Scientist: How does a nanobody grip a helical surface where small hydrophobic patches lie among acidic and basic side chains? That is the problem posed by this ParB/Sulfiredoxin domain-containing protein from Cyanobacteriota.

The target sequence is: MARPRRSSADMVDSATKAGTAIQKQDRAVEAQAQEEKAKPSSWPLEKILDRSSNTRDIQVEHVEELMESIAVLGLLEPLVTDNRGRLLAGAHRRAAIHLLKDIDTKAYRRHFPNELVPVRIMPFDAEQDPDLALQVEVSENEKRRDYTPSEVKSLAAQLKEAGYVDVKGRPPKSKKALRPALEIIIGKSIRTVRRYLNTETGKSVTDVRLSETELEITALRRLRSELVRWQRSSLEPGVQELTPMDKDVAKLIRRINRKLDSVEG

The starting nanobody is: QVQLQESGGGLVQAGGSLRLSCAASGSTLSGNLVGWYRQAPGKLRELVAAILSSGIILYADSVKGRFTISRDNAKNTVYLQMNSLKAEDTAVYYCNAGIKRDDDPDDYWGQGTQVTVSS

This is the structural model for those sequences.
Amino acid sequence: MARPRRSSADMVDSATKAGTAIQKQDRAVEAQAQEEKAKPSSWPLEKILDRSSNTRDIQVEHVEELMESIAVLGLLEPLVTDNRGRLLAGAHRRAAIHLLKDIDTKAYRRHFPNELVPVRIMPFDAEQDPDLALQVEVSENEKRRDYTPSEVKSLAAQLKEAGYVDVKGRPPKSKKALRPALEIIIGKSIRTVRRYLNTETGKSVTDVRLSETELEITALRRLRSELVRWQRSSLEPGVQELTPMDKDVAKLIRRINRKLDSVEG
Amino acid sequence: QVQLQESGGGLVQAGGSLRLSCAASGSTLSGNLVGWYRQAPGKLRELVAAILSSGIILYADSVKGRFTISRDNAKNTVYLQMNSLKAEDTAVYYCNAGIKRDDDPDDYWGQGTQVTVSS
């Protein structure tokens, strides 16, 4: 859109900031060159080392949400380290992996077999060049992976399979809200997440009541899906007989279908 | 059998400090997840601070910069130093430890200690 207007005070400060900007740009070019040479690898979690107290901005709620998403999805973005395993980017993700190990060891082992964590290894020693390390860290924090709307929908589907719900406001007890989790995973605002999930959230002024209706519809669709899955396993050729339960399940599926048809938009 | 005993709670003026202690018996806290939770009346219990088995320390945003969690392995005790206390910090504070025997951590909770911050 339109550029902001510059004031006279901004012009007087420009010469000093231009010198600083040139030095910063030179370091950014060097950091980009390191990133282009970075190698994907796997690194033992215990050997991925904390580098500094720059983690002062770690938010426990953010770490908890990442841990829960990693338990379902695994680590979607590799950690970034120097050539000695010192962390350059991914502090929240590293803490979340450690938390997962502490509270759900089975999920941890499923996603990180042999305790190996995906990393991108930058080919320099961060202790020998702390200014470059800082610049790489800044570059990595600014350069977020751009997820396509299709990829975000795929992640949302996987989270929904794990019991996340797409609701406005507080989710039902023991459920996690889908959109805040996606906001953290993809590193975009809740507004951007809503846009990627399409027009489902651009609904009428009855959103509060529609939200309650959406929860009921979701529950009915899930119940129907489980009943159909059970029915398919019970009705395989050559091994299945129709029992009273088979007939009751068929009746319930039909009632659910009628209920869903009555609330069609 | 593992037991956690909190101490150090009480009444304090806003801006004051308290140090909570959680002494463990029946198992070591070293190498295990330990943390402090709090519950205000009418609210859900929330995590305040934790030390992971790795040594990583986490703080809730509401207490970051004011509270410090620490562990003394020789005394088998976890501390919560609470500075610059606010009325919003009034709650029952609980110590928690996730102690693993095999792959399944067992949760242990203390009985809680009341912290009341007067304005």

Colleague: It has to cover the greasy patches without stranding the charges beside them. Every structure and outcome here is computed, and none comes from an experiment. Numbering runs sequentially along each chain, not by an antibody scheme. At the start, CDR2 lies against the target helix bearing A95, H98, L99 and D102, while CDR3 reaches toward the target's T105 and R109.

Scientist: What does L52->N do in CDR2?

Colleague: That variant scores far below the starting design. The binder's L52 rests against target H98 and L99, and with asparagine the model finds no convincing placement for the nanobody. A polar amide is presumably a poor substitute for leucine's hydrophobic cover, so L52 stays.

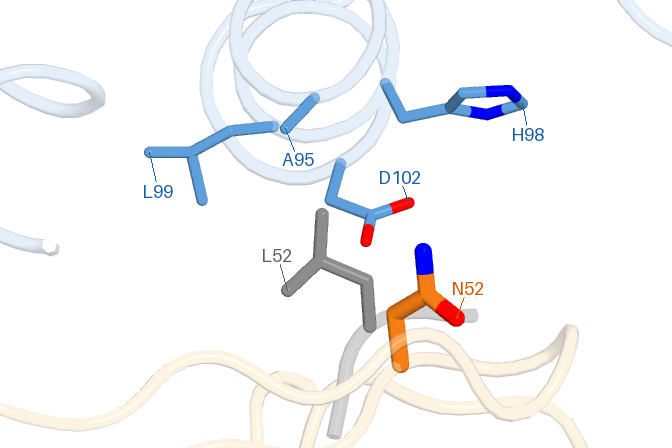
L52->N on the earlier design's pose, with the old side chain gray, the new one orange, and target A95, H98, L99 and D102 blue. Dashes in these pictures mark polar contacts in a single prediction; a bond that most other predictions lack is treated as absent in the text.

Scientist: And S54->M, in the same loop?

Colleague: By the model, it is far less likely to bind. The small serine sits against target H98, whereas the methionine variant has no reliable pose. The longer side chain may not fit, though there are no new contacts to confirm that. The starting design remains the current lead.

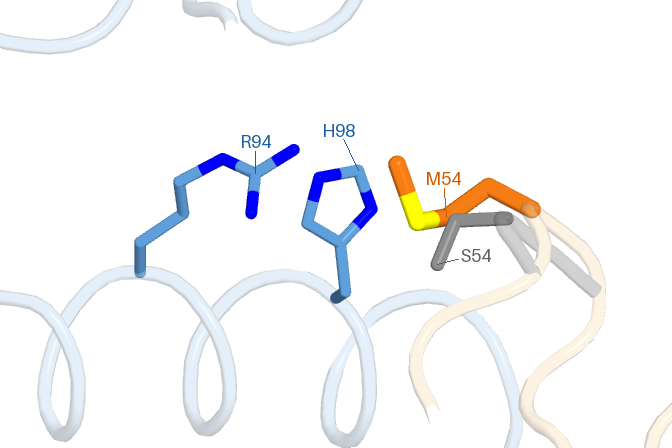
S54->M on the earlier design's pose, beside target R94 and H98.

Scientist: What about K100->R in CDR3?

Colleague: It scores above the start and becomes the current lead. Lysine hydrogen-bonds to target T105 and the backbone of K101, and leans on D102. Arginine keeps those hydrogen bonds but leaves D102 as the pose shifts. Its broad guanidinium may allow a better seating, but the contacts alone don't explain the gain.

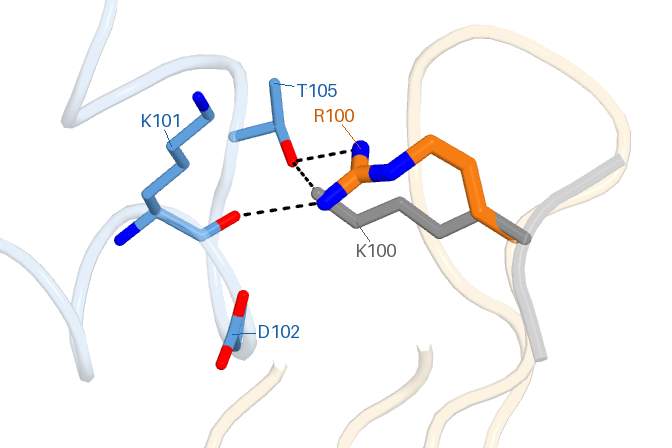
K100->R with target K101, D102 and T105.

Scientist: How does G98->A + D106->T, both in CDR3, fare?

Colleague: The model rates it more likely to bind, and both mutations are carried forward. Neither old residue has a lasting target contact. The new alanine just grazes target D102, and the threonine still has no steady partner. However, the nanobody shifts, and target R232 gains a hydrogen bond from framework Y37 and a salt bridge from CDR3's D107. A change in loop shape could be responsible, but neither mutation can be credited separately.

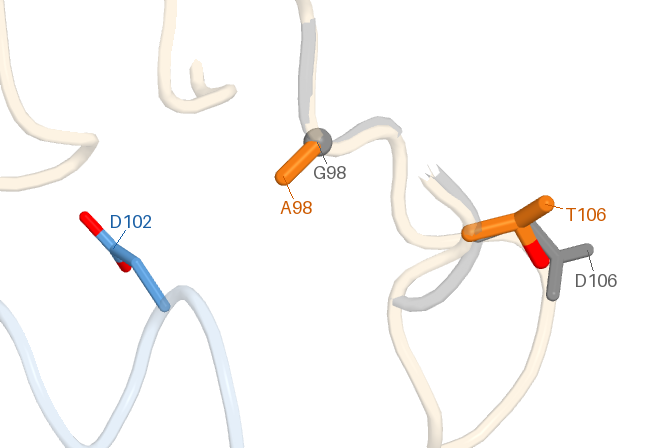
G98->A + D106->T with target D102, the old binder laid onto the new pose.

Scientist: What happens with L33->A in CDR1?

Colleague: It scores about level with the current lead and isn't kept. Alanine touches target D102 as leucine does. Elsewhere, binder D61 is no longer close to the like-charged target E61, and binder D103 loses its packing against target R109. Leucine's bulk seems dispensable here.

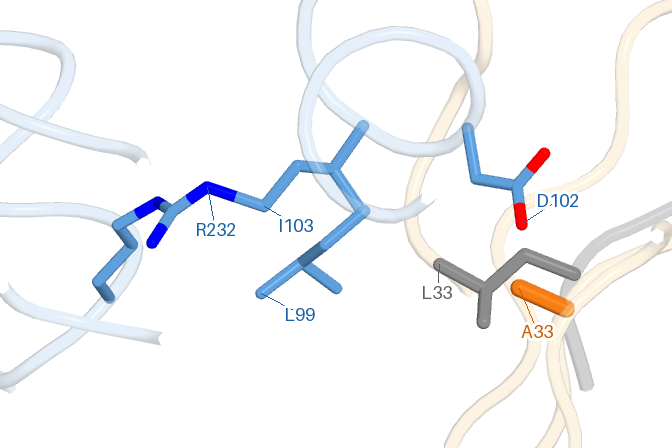
L33->A among target L99, D102, I103 and R232.

Scientist: And P105->V in CDR3?

Colleague: This variant scores above the current lead and replaces it. Valine covers target D102 and I103, just as proline does. Binder D103 now also rests on target T105, while binder R100 gives up its hydrogen bonds and sits near the positive charge of target K101. Those exchanges don't obviously add up to a gain. Perhaps valine relaxes the backbone while preserving a compact hydrophobic contact.

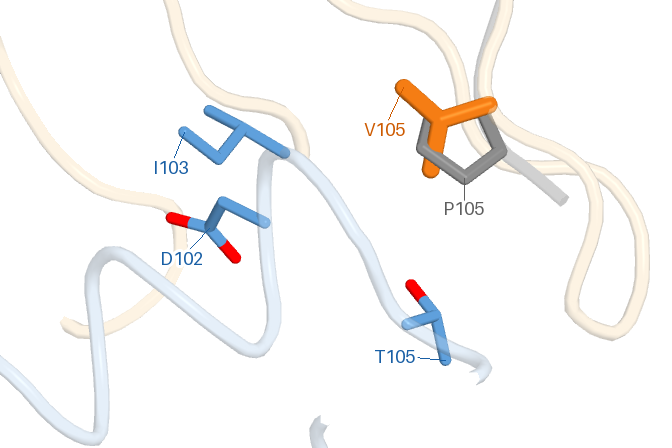
P105->V with target D102, I103 and T105.

Scientist: What comes of L33->K + R100->K?

Colleague: The predicted chance of binding is essentially unchanged, so the current lead stands. K33 extends leucine's contact with target D102 to L99 and I103. K100 only brushes target T105, but avoids arginine's closeness to target K101. The hydrogen bonds from binder Y37 and N96 to target R232 disappear, as does binder D103's packing on target R109, so gains and losses may cancel.

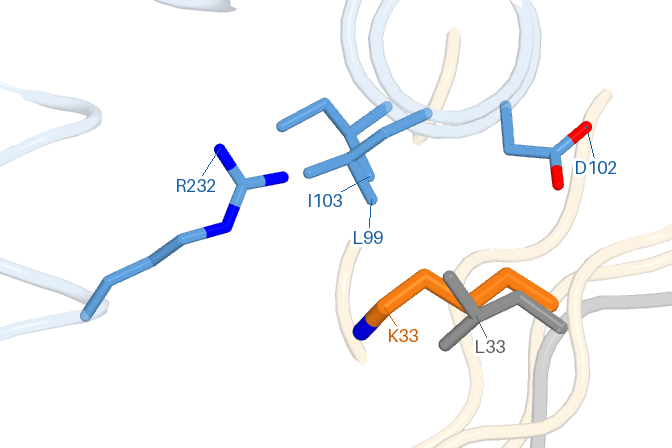
L33->K with target L99, D102, I103 and R232.

Scientist: How about A98->Q + R100->Y in CDR3?

Colleague: That pair falls far below the current lead. Alanine lightly touches target D102 and R232, and the larger glutamine manages only glancing contact with D102 and I103. Tyrosine skims target T105 and R109, where arginine packs against T105. Binder Y37 and N96 lose their bonds to target R232, and binder D103 leaves target T105. The added bulk may unsettle the loop, though I can't assign that to either mutation.

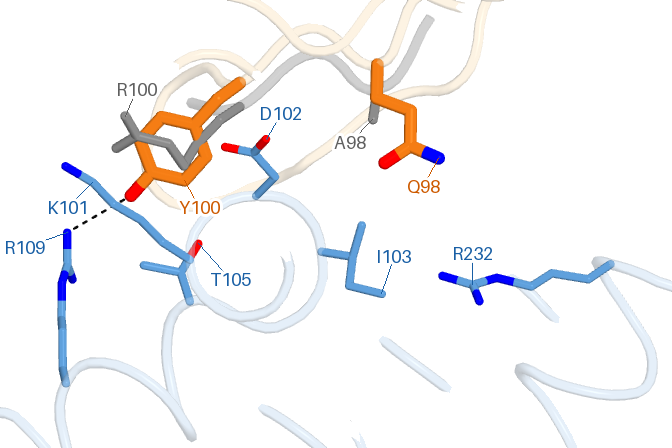
A98->Q + R100->Y with target K101, D102, I103, T105, R109 and R232.

Scientist: What does S54->D + R100->K give?

Colleague: A design less likely to bind, by the model, so it is set aside. Aspartate adds a hydrogen bond to the existing contact with target H98, and lysine bonds to the backbone of target K101 while still touching T105. Yet the pose moves, and binder Y37 and N96 let go of target R232. Since R100->K is tolerated alongside L33->K, I suspect the aspartate, whose charge is costly to remove from water. This variant doesn't isolate it, though.

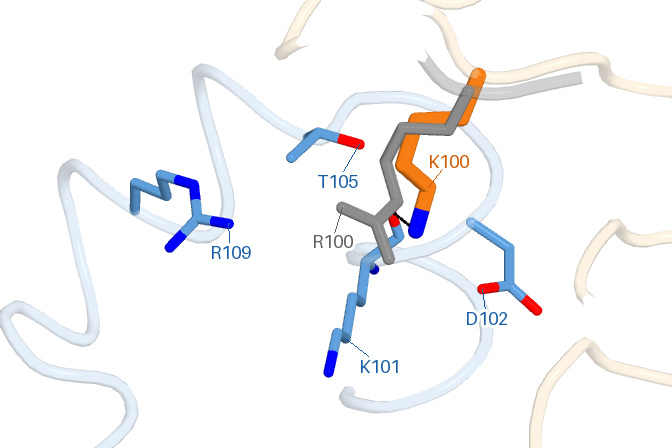
R100->K with target K101, D102, T105 and R109.

Scientist: And N96->R, at the base of CDR3?

Colleague: It roughly ties with the current lead, which keeps its asparagine. N96 hydrogen-bonds to target R232, whereas arginine only just reaches target I103. The pose shifts, and binder Y37 and D107 also lose R232. Repulsion between the arginines is plausible, but the contacts don't explain why those losses cost so little.

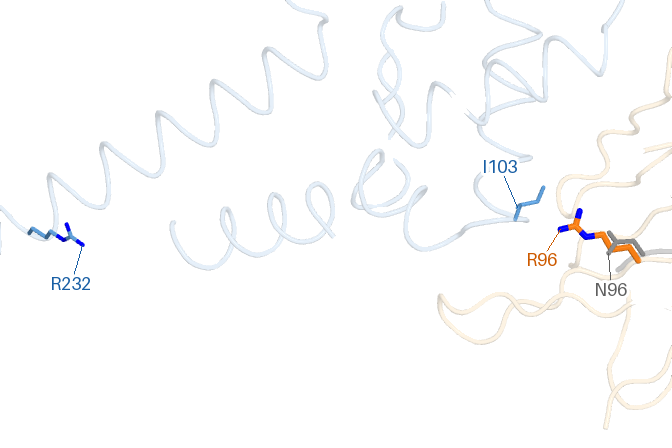
N96->R with target I103 and R232.

Scientist: What about L33->M + D107->N, in CDR1 and CDR3?

Colleague: The model finds it about as likely to bind, and neither mutation is adopted. Methionine adds target L99 and I103 to the D102 contact, while asparagine turns the salt bridge with target R232 into a hydrogen bond. Either both changes are harmless, or wider packing offsets the lost charge pairing.

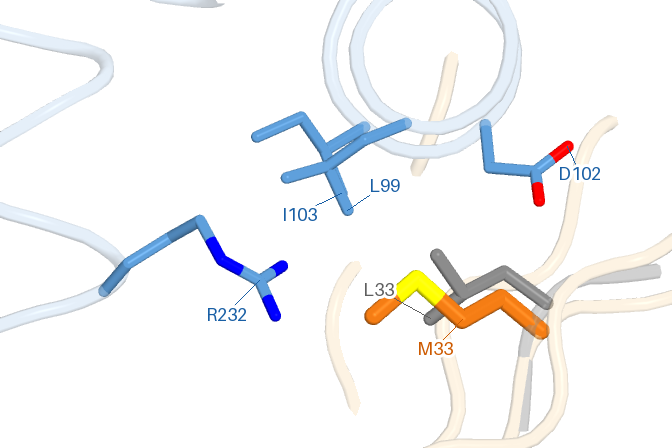
L33->M with target L99, D102, I103 and R232.

Scientist: What does L33->K do by itself?

Colleague: It scores on a par with the current lead, so leucine stays. Lysine again spreads from target D102 onto L99 and I103, and binder Y37 and N96 again lose target R232. Binder R100 also moves clear of target K101. Comparing this with the earlier pair suggests that R100->K makes little difference in this setting.

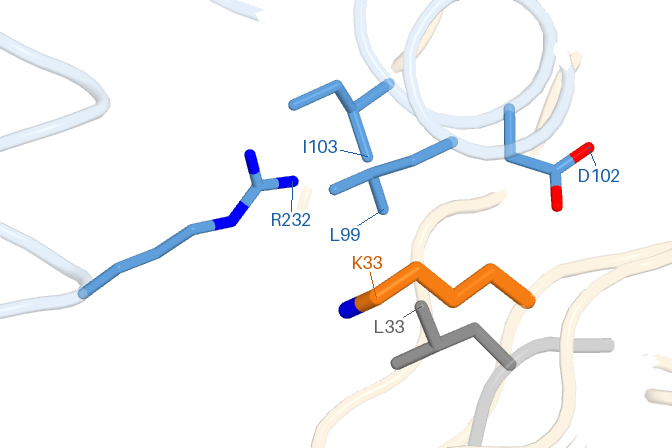
L33->K beside target L99, D102, I103 and R232.

Scientist: How does V105->W in CDR3 turn out?

Colleague: It is far less likely to bind, by the model, and valine is retained. Valine covers target D102 and I103. Tryptophan leaves D102, lies against target I103 and V228, and hydrogen-bonds to the I103 backbone. Binder D103 gains a salt bridge to target K106 but approaches the acidic target D261. Binder Y37 and N96 lose their bonds to target R232, and binder K64 loses its bond to the backbone of target I58. The large ring probably makes its own contacts at the expense of the wider fit.

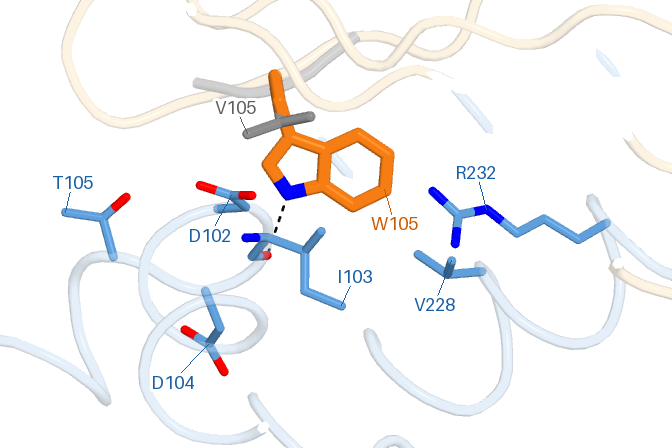
V105->W with target D102, I103, D104, T105, V228 and R232.

Scientist: And S53->T + S54->N in CDR2?

Colleague: The pair scores below the current lead and is dropped. Threonine keeps serine's backbone and side-chain hydrogen bonds to target D102 and adds packing there. Asparagine stays against target H98 and adds a hydrogen bond. These contacts don't account for the decline. Every variant that enlarges binder position 54 fares worse, which suggests limited room, although only methionine is tried alone.

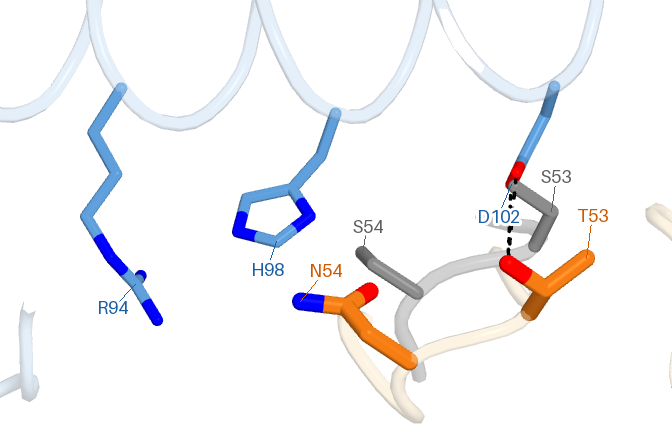
S53->T + S54->N with target R94, H98 and D102.

Scientist: Which design comes out best overall?

Colleague: The one carrying G98->A + K100->R + P105->V + D106->T. It scores far above the start, and its interface is predicted with confidence.

Its sequence is: QVQLQESGGGLVQAGGSLRLSCAASGSTLSGNLVGWYRQAPGKLRELVAAILSSGIILYADSVKGRFTISRDNAKNTVYLQMNSLKAEDTAVYYCNAAIRRDDDVTDYWGQGTQVTVSS

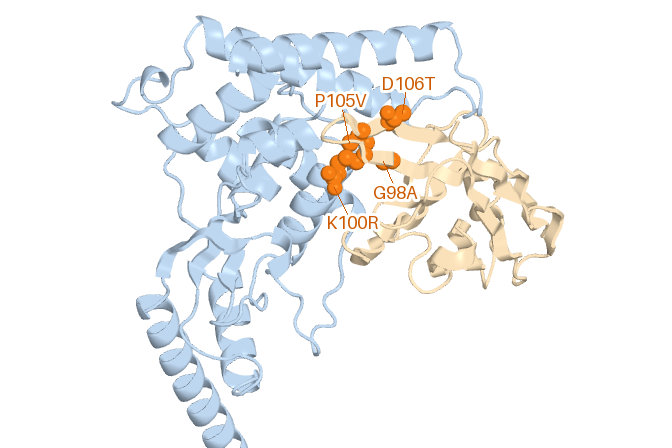
The whole final complex, with the target pale blue, the binder pale orange and the side chains that differ from the start as orange spheres.

Scientist: So what does this target want from a binder?

Colleague: The predictions favor a hydrophobic CDR2 with small polar residues set into it. Binder L52 and I56 cover the target's A95, H98 and L99 patch, and binder L58 meets target V60. S53 hydrogen-bonds to target D102, and S54 fits against target H98.

In CDR3, they favor compact valine at 105 over target D102 and I103, with alanine at 98 and threonine at 106 supported only as a pair. Binder D103 supplies an acid for target R109. At binder position 100, arginine helps early, though lysine later appears comparable.

Binder Y37, N96 and D107 offer polar partners to target R232, although some variants lose those bonds without penalty. Framework Q39, L44, Y94 and Q111 extend the modelled interface along the target loop from L235 to Q240. Binder position 33 accepts small, long or positively charged side chains.

The predictions argue against a polar amide at binder position 52, larger residues at 54, tryptophan at 105, and glutamine at 98 combined with tyrosine at 100. An extra local hydrogen bond is no guarantee of a better design here, so judge each mutation by the fit of the whole interface.